Recognition of a helical surface on TorS by an antibody Fv

The site on the sensor protein TorS posed a problem of mixed chemistry. Its helices placed nonpolar side chains beside carboxylates and small polar groups, so a binder had to cover oily surface while accommodating neighbours that are costly to take out of water.

Target sequence: MEPVDFSVLDEFKELMGDEGEDEVRDLVALYLEDGPVQLEAMRSSLSSGDVETLKRAAHSFKSSCGNIGAIRLQGTCSELEQKAASGELGADCQTLITQAESSFAEVKAALGSYLAS

Starting Fv: VH: DVQLQESGPSLVKPSQTLSLTCSVTGDDDDFIFSSWIRKFPGNRLEYMGFVTFLGRTHYNPSLKSRISITRDTSKNQYYLDLNSVTTEDTATYYCANGLPAYWGQGTLVTVSA VL: DIVLTQSPATLSVTPGNSVSLSCRASQSISKKLHWYQQKSHESPRLLIKYMSELASGIPSRFSGSGSGTDFTLSINSVETEDFGMYFCQQLYTASLTFGGGTKLEIK

Residues are numbered sequentially along each chain, not by an antibody scheme. All structures and changes in binding described here were predicted, and none was measured.

In the starting model, heavy-chain I32, F33, H58 and L99 covered the target's F12, L15 and M16, while heavy-chain F53 and L54 lay against target L27. Salt bridges joined heavy-chain D27 to target K62, heavy-chain R56 to target E23 and D26, and light-chain K32 to target E14. Each candidate was made from the running best, initially this design, and compared with it.

The first candidate changed heavy-chain I to M at position 32 and R to L at position 56. Computed binding went up, and it became the running best. Leucine gave up arginine's salt bridges and lay against target D26, L27 and L30, while heavy-chain L54 moved toward target Y31 and D34. Methionine kept isoleucine's contact with target N67 but left F12. Nonpolar packing may have outweighed the lost charge pairs, although this candidate could not separate the two substitutions.

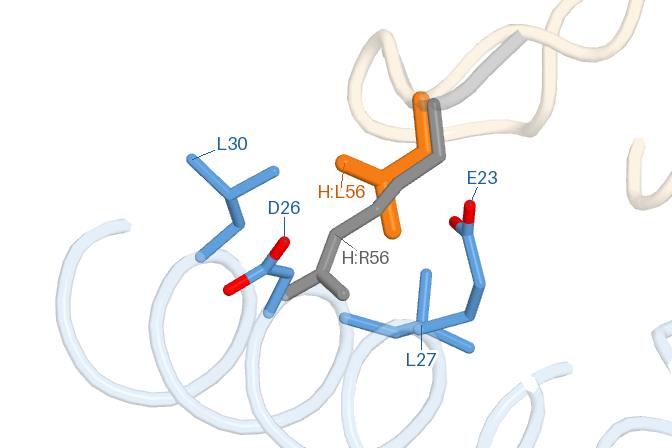
Heavy-chain R to L at position 56, with the old binder laid onto the new pose, the old side chain gray, the new one orange, and target E23, D26, L27 and L30 blue. Dashes in these pictures mark polar contacts in a single prediction; some don't hold up in repeat predictions, and the text doesn't count them.

Heavy-chain F to I at position 53, with light-chain L to W at position 91, was predicted to be neutral, and the running best stood. Isoleucine kept target N67 but exchanged L27 and S64 for S63. Tryptophan rested on target L15, which leucine had only grazed. The effects may have cancelled, or both may have been small.

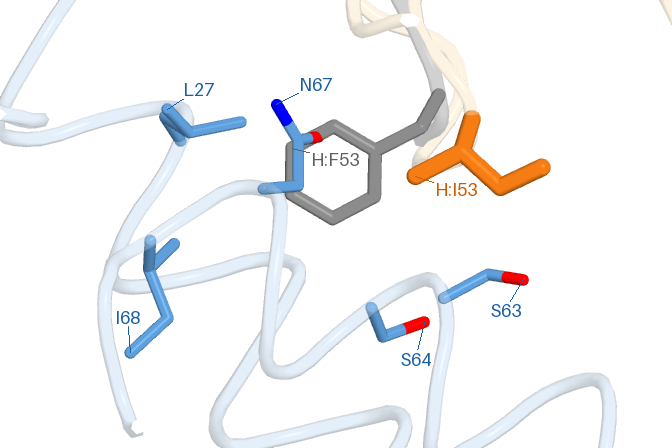
Heavy-chain F to I at position 53, with target L27, S63, S64 and N67.

With heavy-chain D to S at position 29, predicted affinity was higher, and the substitution was kept. Aspartate had only brushed target H59, S63 and N67, whereas serine settled against K62. Heavy-chain D30 gained a hydrogen bond to target Q74, and heavy-chain M32 reached target F12. Removing a charge from a run of aspartates plausibly let the loop sit more comfortably.

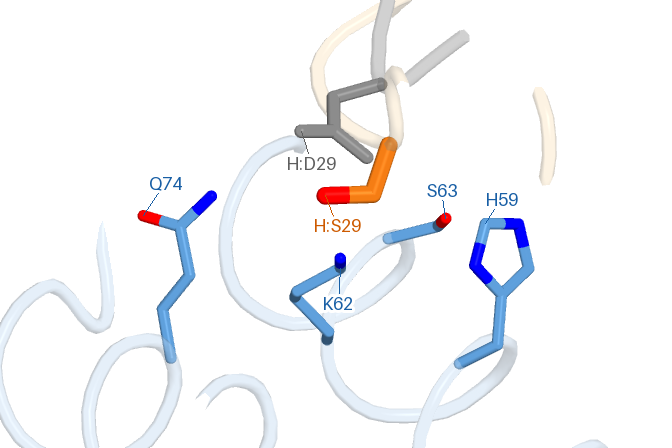
Heavy-chain D to S at position 29, with target H59, K62, S63 and Q74.

Heavy-chain T to V at position 52 scored above the running best and was carried forward. Both side chains made only glancing contact with target F12, L27 and N67, but heavy-chain L54 now packed against target N67 and formed a backbone hydrogen bond to it. Replacing a hydroxyl with a methyl group may therefore have acted by repositioning the loop.

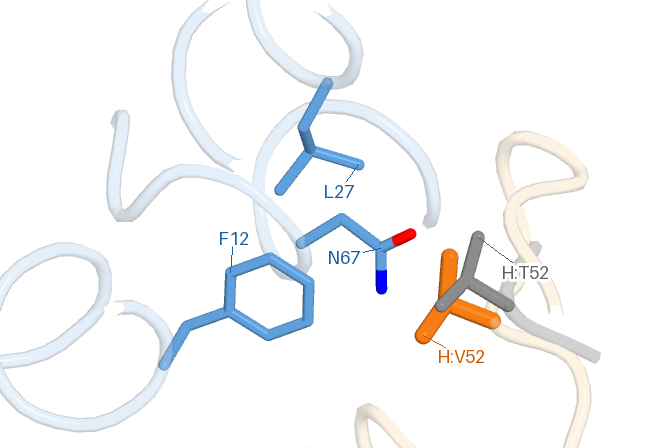
Heavy-chain T to V at position 52, with target F12, L27 and N67.

The next candidate combined heavy-chain F to D at position 31 with light-chain Y to K at position 92. Computed binding was about unchanged, and neither was retained. Position 31 had no persistent target contact in either form. Tyrosine had skimmed target E14 and L15, and lysine skimmed only L15, so little was traded.

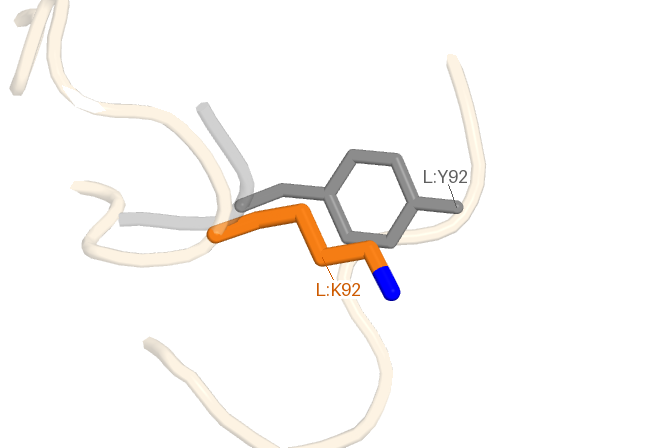
Light-chain Y to K at position 92, with no target residue close enough to draw.

Heavy-chain S to K at position 29 and F to V at position 33 together sent computed binding sharply down and were discarded. Lysine lost serine's contact with target K62, possibly through repulsion between like charges. Phenylalanine had spanned target F12 and L15, but the shorter valine reached only F12. The whole pose shifted, and either substitution could have been responsible.

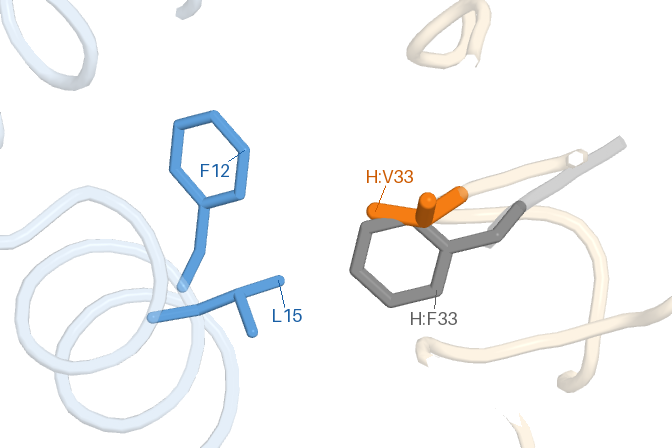
Heavy-chain F to V at position 33, with target F12 and L15.

Heavy-chain F to L at position 50, paired with light-chain A to V at position 94, was inferior by the score and was set aside. Leucine lost the ring's light contact with target M16. Valine preserved alanine's packing against target L15 and M16, along with its backbone-to-backbone hydrogen bond to L15. The cost may have arisen farther away, where heavy-chain F53 lost target S60, S63 and a backbone hydrogen bond to N67.

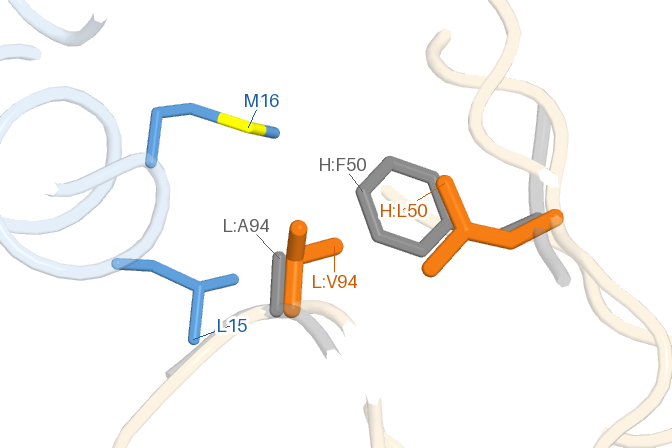
Light-chain A to V at position 94 and heavy-chain F to L at position 50, with target L15 and M16.

Three heavy-chain substitutions came next: D to E at position 27, V to P at position 52 and L to E at position 99. The candidate scored far below the running best and was dropped. The old residues had lightly touched the target, at K62 from position 27, at F12, L27 and N67 from 52, and at L15 from 99. The new complex could not be modelled reliably, so contacts offered no explanation.

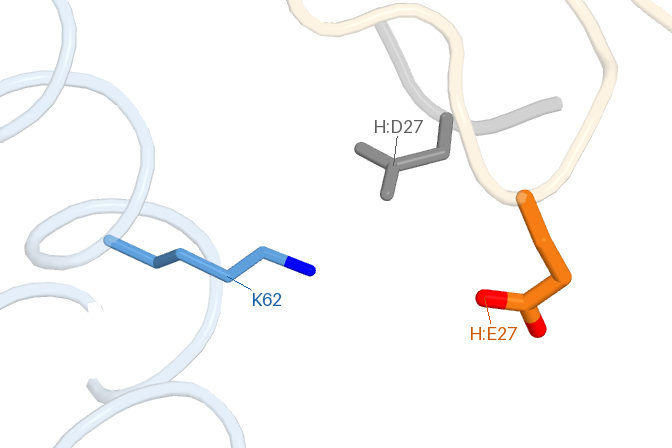
Heavy-chain D to E at position 27, with the variant laid onto the earlier design's pose beside target K62.

Heavy-chain A to N at position 101 was predicted to be deleterious and was not kept. Neither residue held a steady contact with the target. Hydrogen bonds to target N67 and Q74 appeared elsewhere, but heavy-chain M32 lost its packing against target N67, and heavy-chain F53 left target S60 and S63. The effect was presumably indirect.

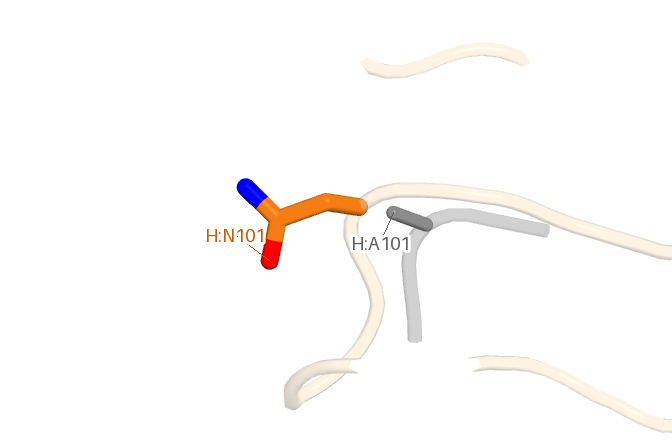
Heavy-chain A to N at position 101, with no target residue in drawing range.

Heavy-chain P to T at position 100 was tried with light-chain L to D at position 91 and Y to K at position 92. Predicted affinity was higher, and all three entered the running best. Position 100 stayed clear of the target, and position 91 still only grazed target L15. Light-chain K92 formed a salt bridge with target E14 as light-chain K32 lost its own. The same lysine had made no such bridge in the earlier neutral pair, so its role seemed to depend on its surroundings.

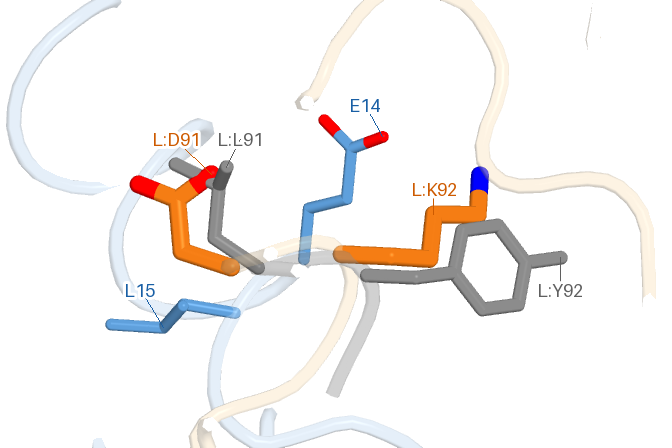
Light-chain Y to K at position 92 and L to D at position 91, with target E14 and L15.

Heavy-chain S to W at position 34, with light-chain L to V at position 96, was superior by the score, and both were adopted. Neither position engaged the target steadily before or after, leaving the gain unexplained by contacts. Altered packing within the Fv was one possibility.

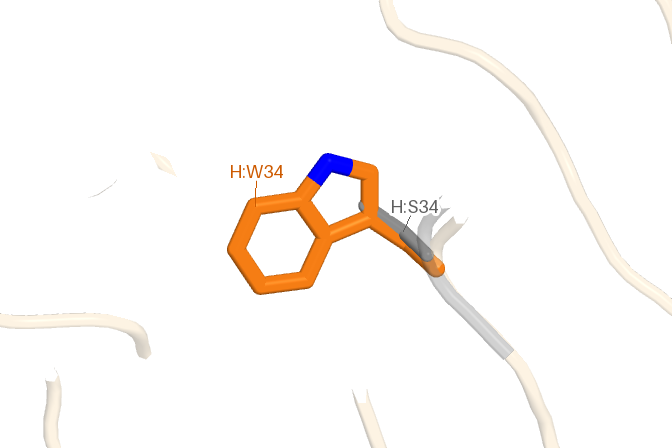
Heavy-chain S to W at position 34, with no target residue near enough to show.

When heavy-chain L to Y at position 54 accompanied light-chain D to M at position 91, computed binding went far down, and the running best was unchanged. Leucine had nestled among target L27, L30, Y31, D34, S64 and N67. Tyrosine formed hydrogen bonds to D34 and S64 but lost L27 and N67, including the backbone hydrogen bond. Methionine made fuller contact with target L15 than aspartate had. The new interactions apparently did not repay the disturbed fit.

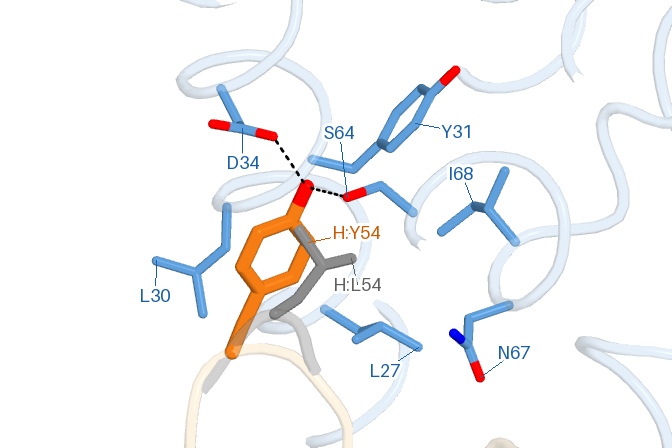
Heavy-chain L to Y at position 54, with target L27, L30, Y31, D34, S64 and N67.

Heavy-chain F to L at position 33 and L to R at position 54 gave much lower predicted affinity and were rejected. At position 33, leucine lost target F12 and scarcely reached L15. Arginine formed a salt bridge with target D34 but surrendered every other contact of the leucine it replaced. Both changes removed nonpolar packing, which probably mattered more than the added charge pair.

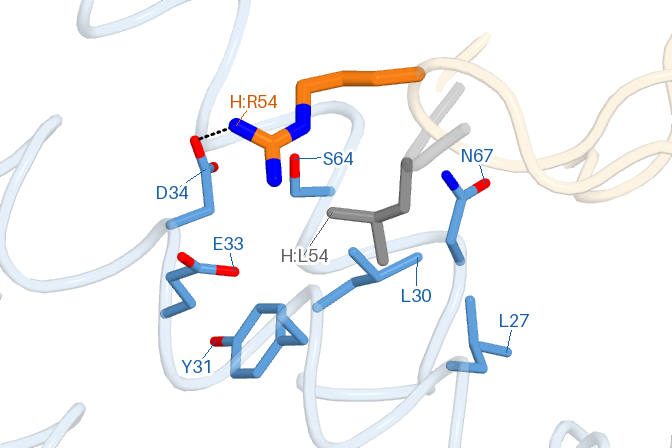
Heavy-chain L to R at position 54, with target L27, L30, Y31, D34, S64 and N67.

Heavy-chain L to R at position 56, a return to the starting residue, was predicted to be strongly deleterious, so leucine stayed. Leucine had lain against target F12, E23, D26 and L27. Arginine restored the salt bridges to E23 and D26 and touched L30, but lost F12 and L27, while heavy-chain F53 lost its backbone hydrogen bond to target N67. Tested alone, this substitution suggested that nonpolar cover suited the position better than matching charge, perhaps because exposed salt bridges compete with water.

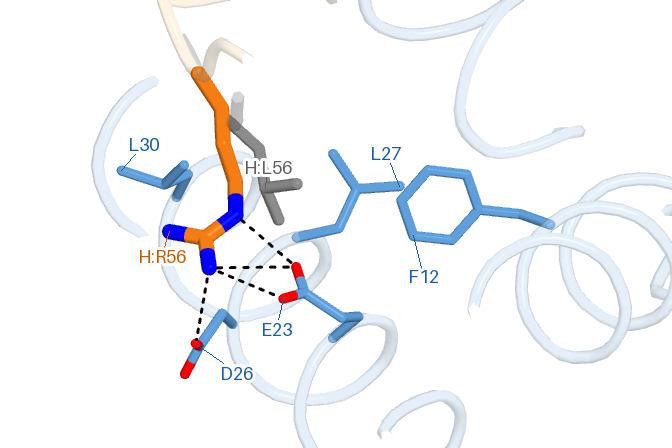
Heavy-chain L to R at position 56, with target F12, E23, D26, L27 and L30.

Another candidate joined heavy-chain F to N at position 53 and H to F at position 58 with light-chain A to H at position 94. It scored far below the running best and was not retained. Asparagine lost target S60, although it hydrogen-bonded to the backbone of S63 and kept the bond to N67. Position 58 lost target M16, which light-chain H94 picked up while preserving alanine's hold on target L15. Heavy-chain S29 also left target K62. No single cause stood out.

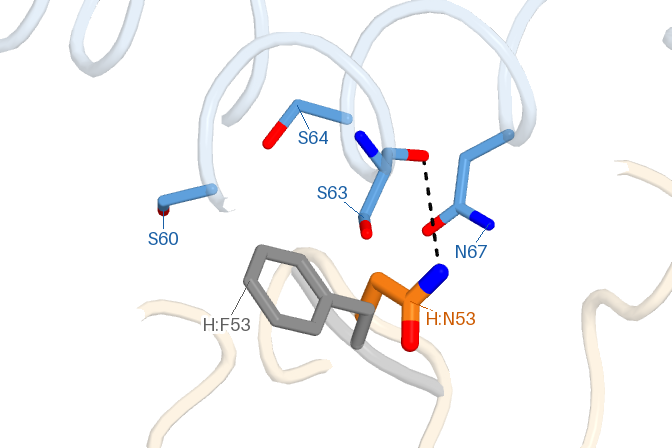
Heavy-chain F to N at position 53, with target S60, S63, S64 and N67.

Heavy-chain L to W at position 54, with light-chain D to I at position 91, was markedly inferior by the score and was discarded. Isoleucine, like aspartate, only brushed target L15. Tryptophan kept most of leucine's neighbours but lost target D34, and the backbone hydrogen bonds from heavy-chain positions 53 and 54 to target N67 both disappeared. The bulky ring may have displaced the loop.

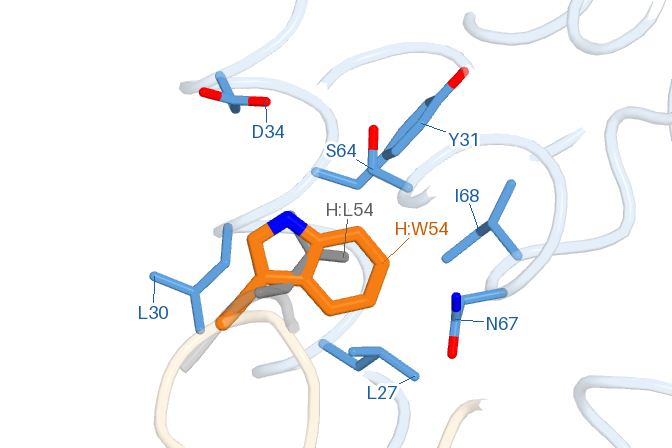
Heavy-chain L to W at position 54, with target L27, L30, Y31, D34, S64 and N67.

The best design overall carried heavy-chain S29, M32, W34, V52, L56 and T100 with light-chain D91, K92 and V96. It scored far above the start, and its interface was predicted with confidence.

Final Fv: VH: DVQLQESGPSLVKPSQTLSLTCSVTGDDSDFMFWSWIRKFPGNRLEYMGFVVFLGLTHYNPSLKSRISITRDTSKNQYYLDLNSVTTEDTATYYCANGLTAYWGQGTLVTVSA VL: DIVLTQSPATLSVTPGNSVSLSCRASQSISKKLHWYQQKSHESPRLLIKYMSELASGIPSRFSGSGSGTDFTLSINSVETEDFGMYFCQQDKTASVTFGGGTKLEIK

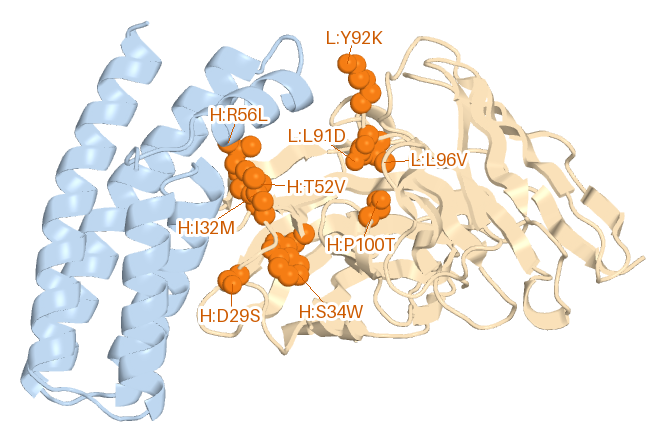
The whole final complex, with the target pale blue, the binder pale orange and the side chains that differ from the start as orange spheres.

The predictions favored an interface centred on the second heavy-chain binding loop. They preferred leucine at position 54, among target L27, L30 and Y31, and leucine at 56, over target F12 and L27. Heavy-chain F53 lay on target S60 and S63, valine was preferred to threonine at 52, and the backbone at 53 and 54 bonded to target N67. Alongside, an aromatic heavy-chain F33 spanned target F12 and L15, supported by heavy-chain M32, while heavy-chain F50 and H58 covered target M16. At the rim, the favored design placed a small, uncharged heavy-chain S29 against target K62, light-chain K92 beside target E14, and the backbone of light-chain A94 against that of target L15.

The predictions argued against trading nonpolar packing for salt bridges, most clearly at heavy-chain position 56. Larger residues at heavy-chain 54 and smaller ones at 33 also appeared only in much poorer candidates, though always with other substitutions. On this surface, the models favored a close nonpolar fit that left the backbone hydrogen bonds intact.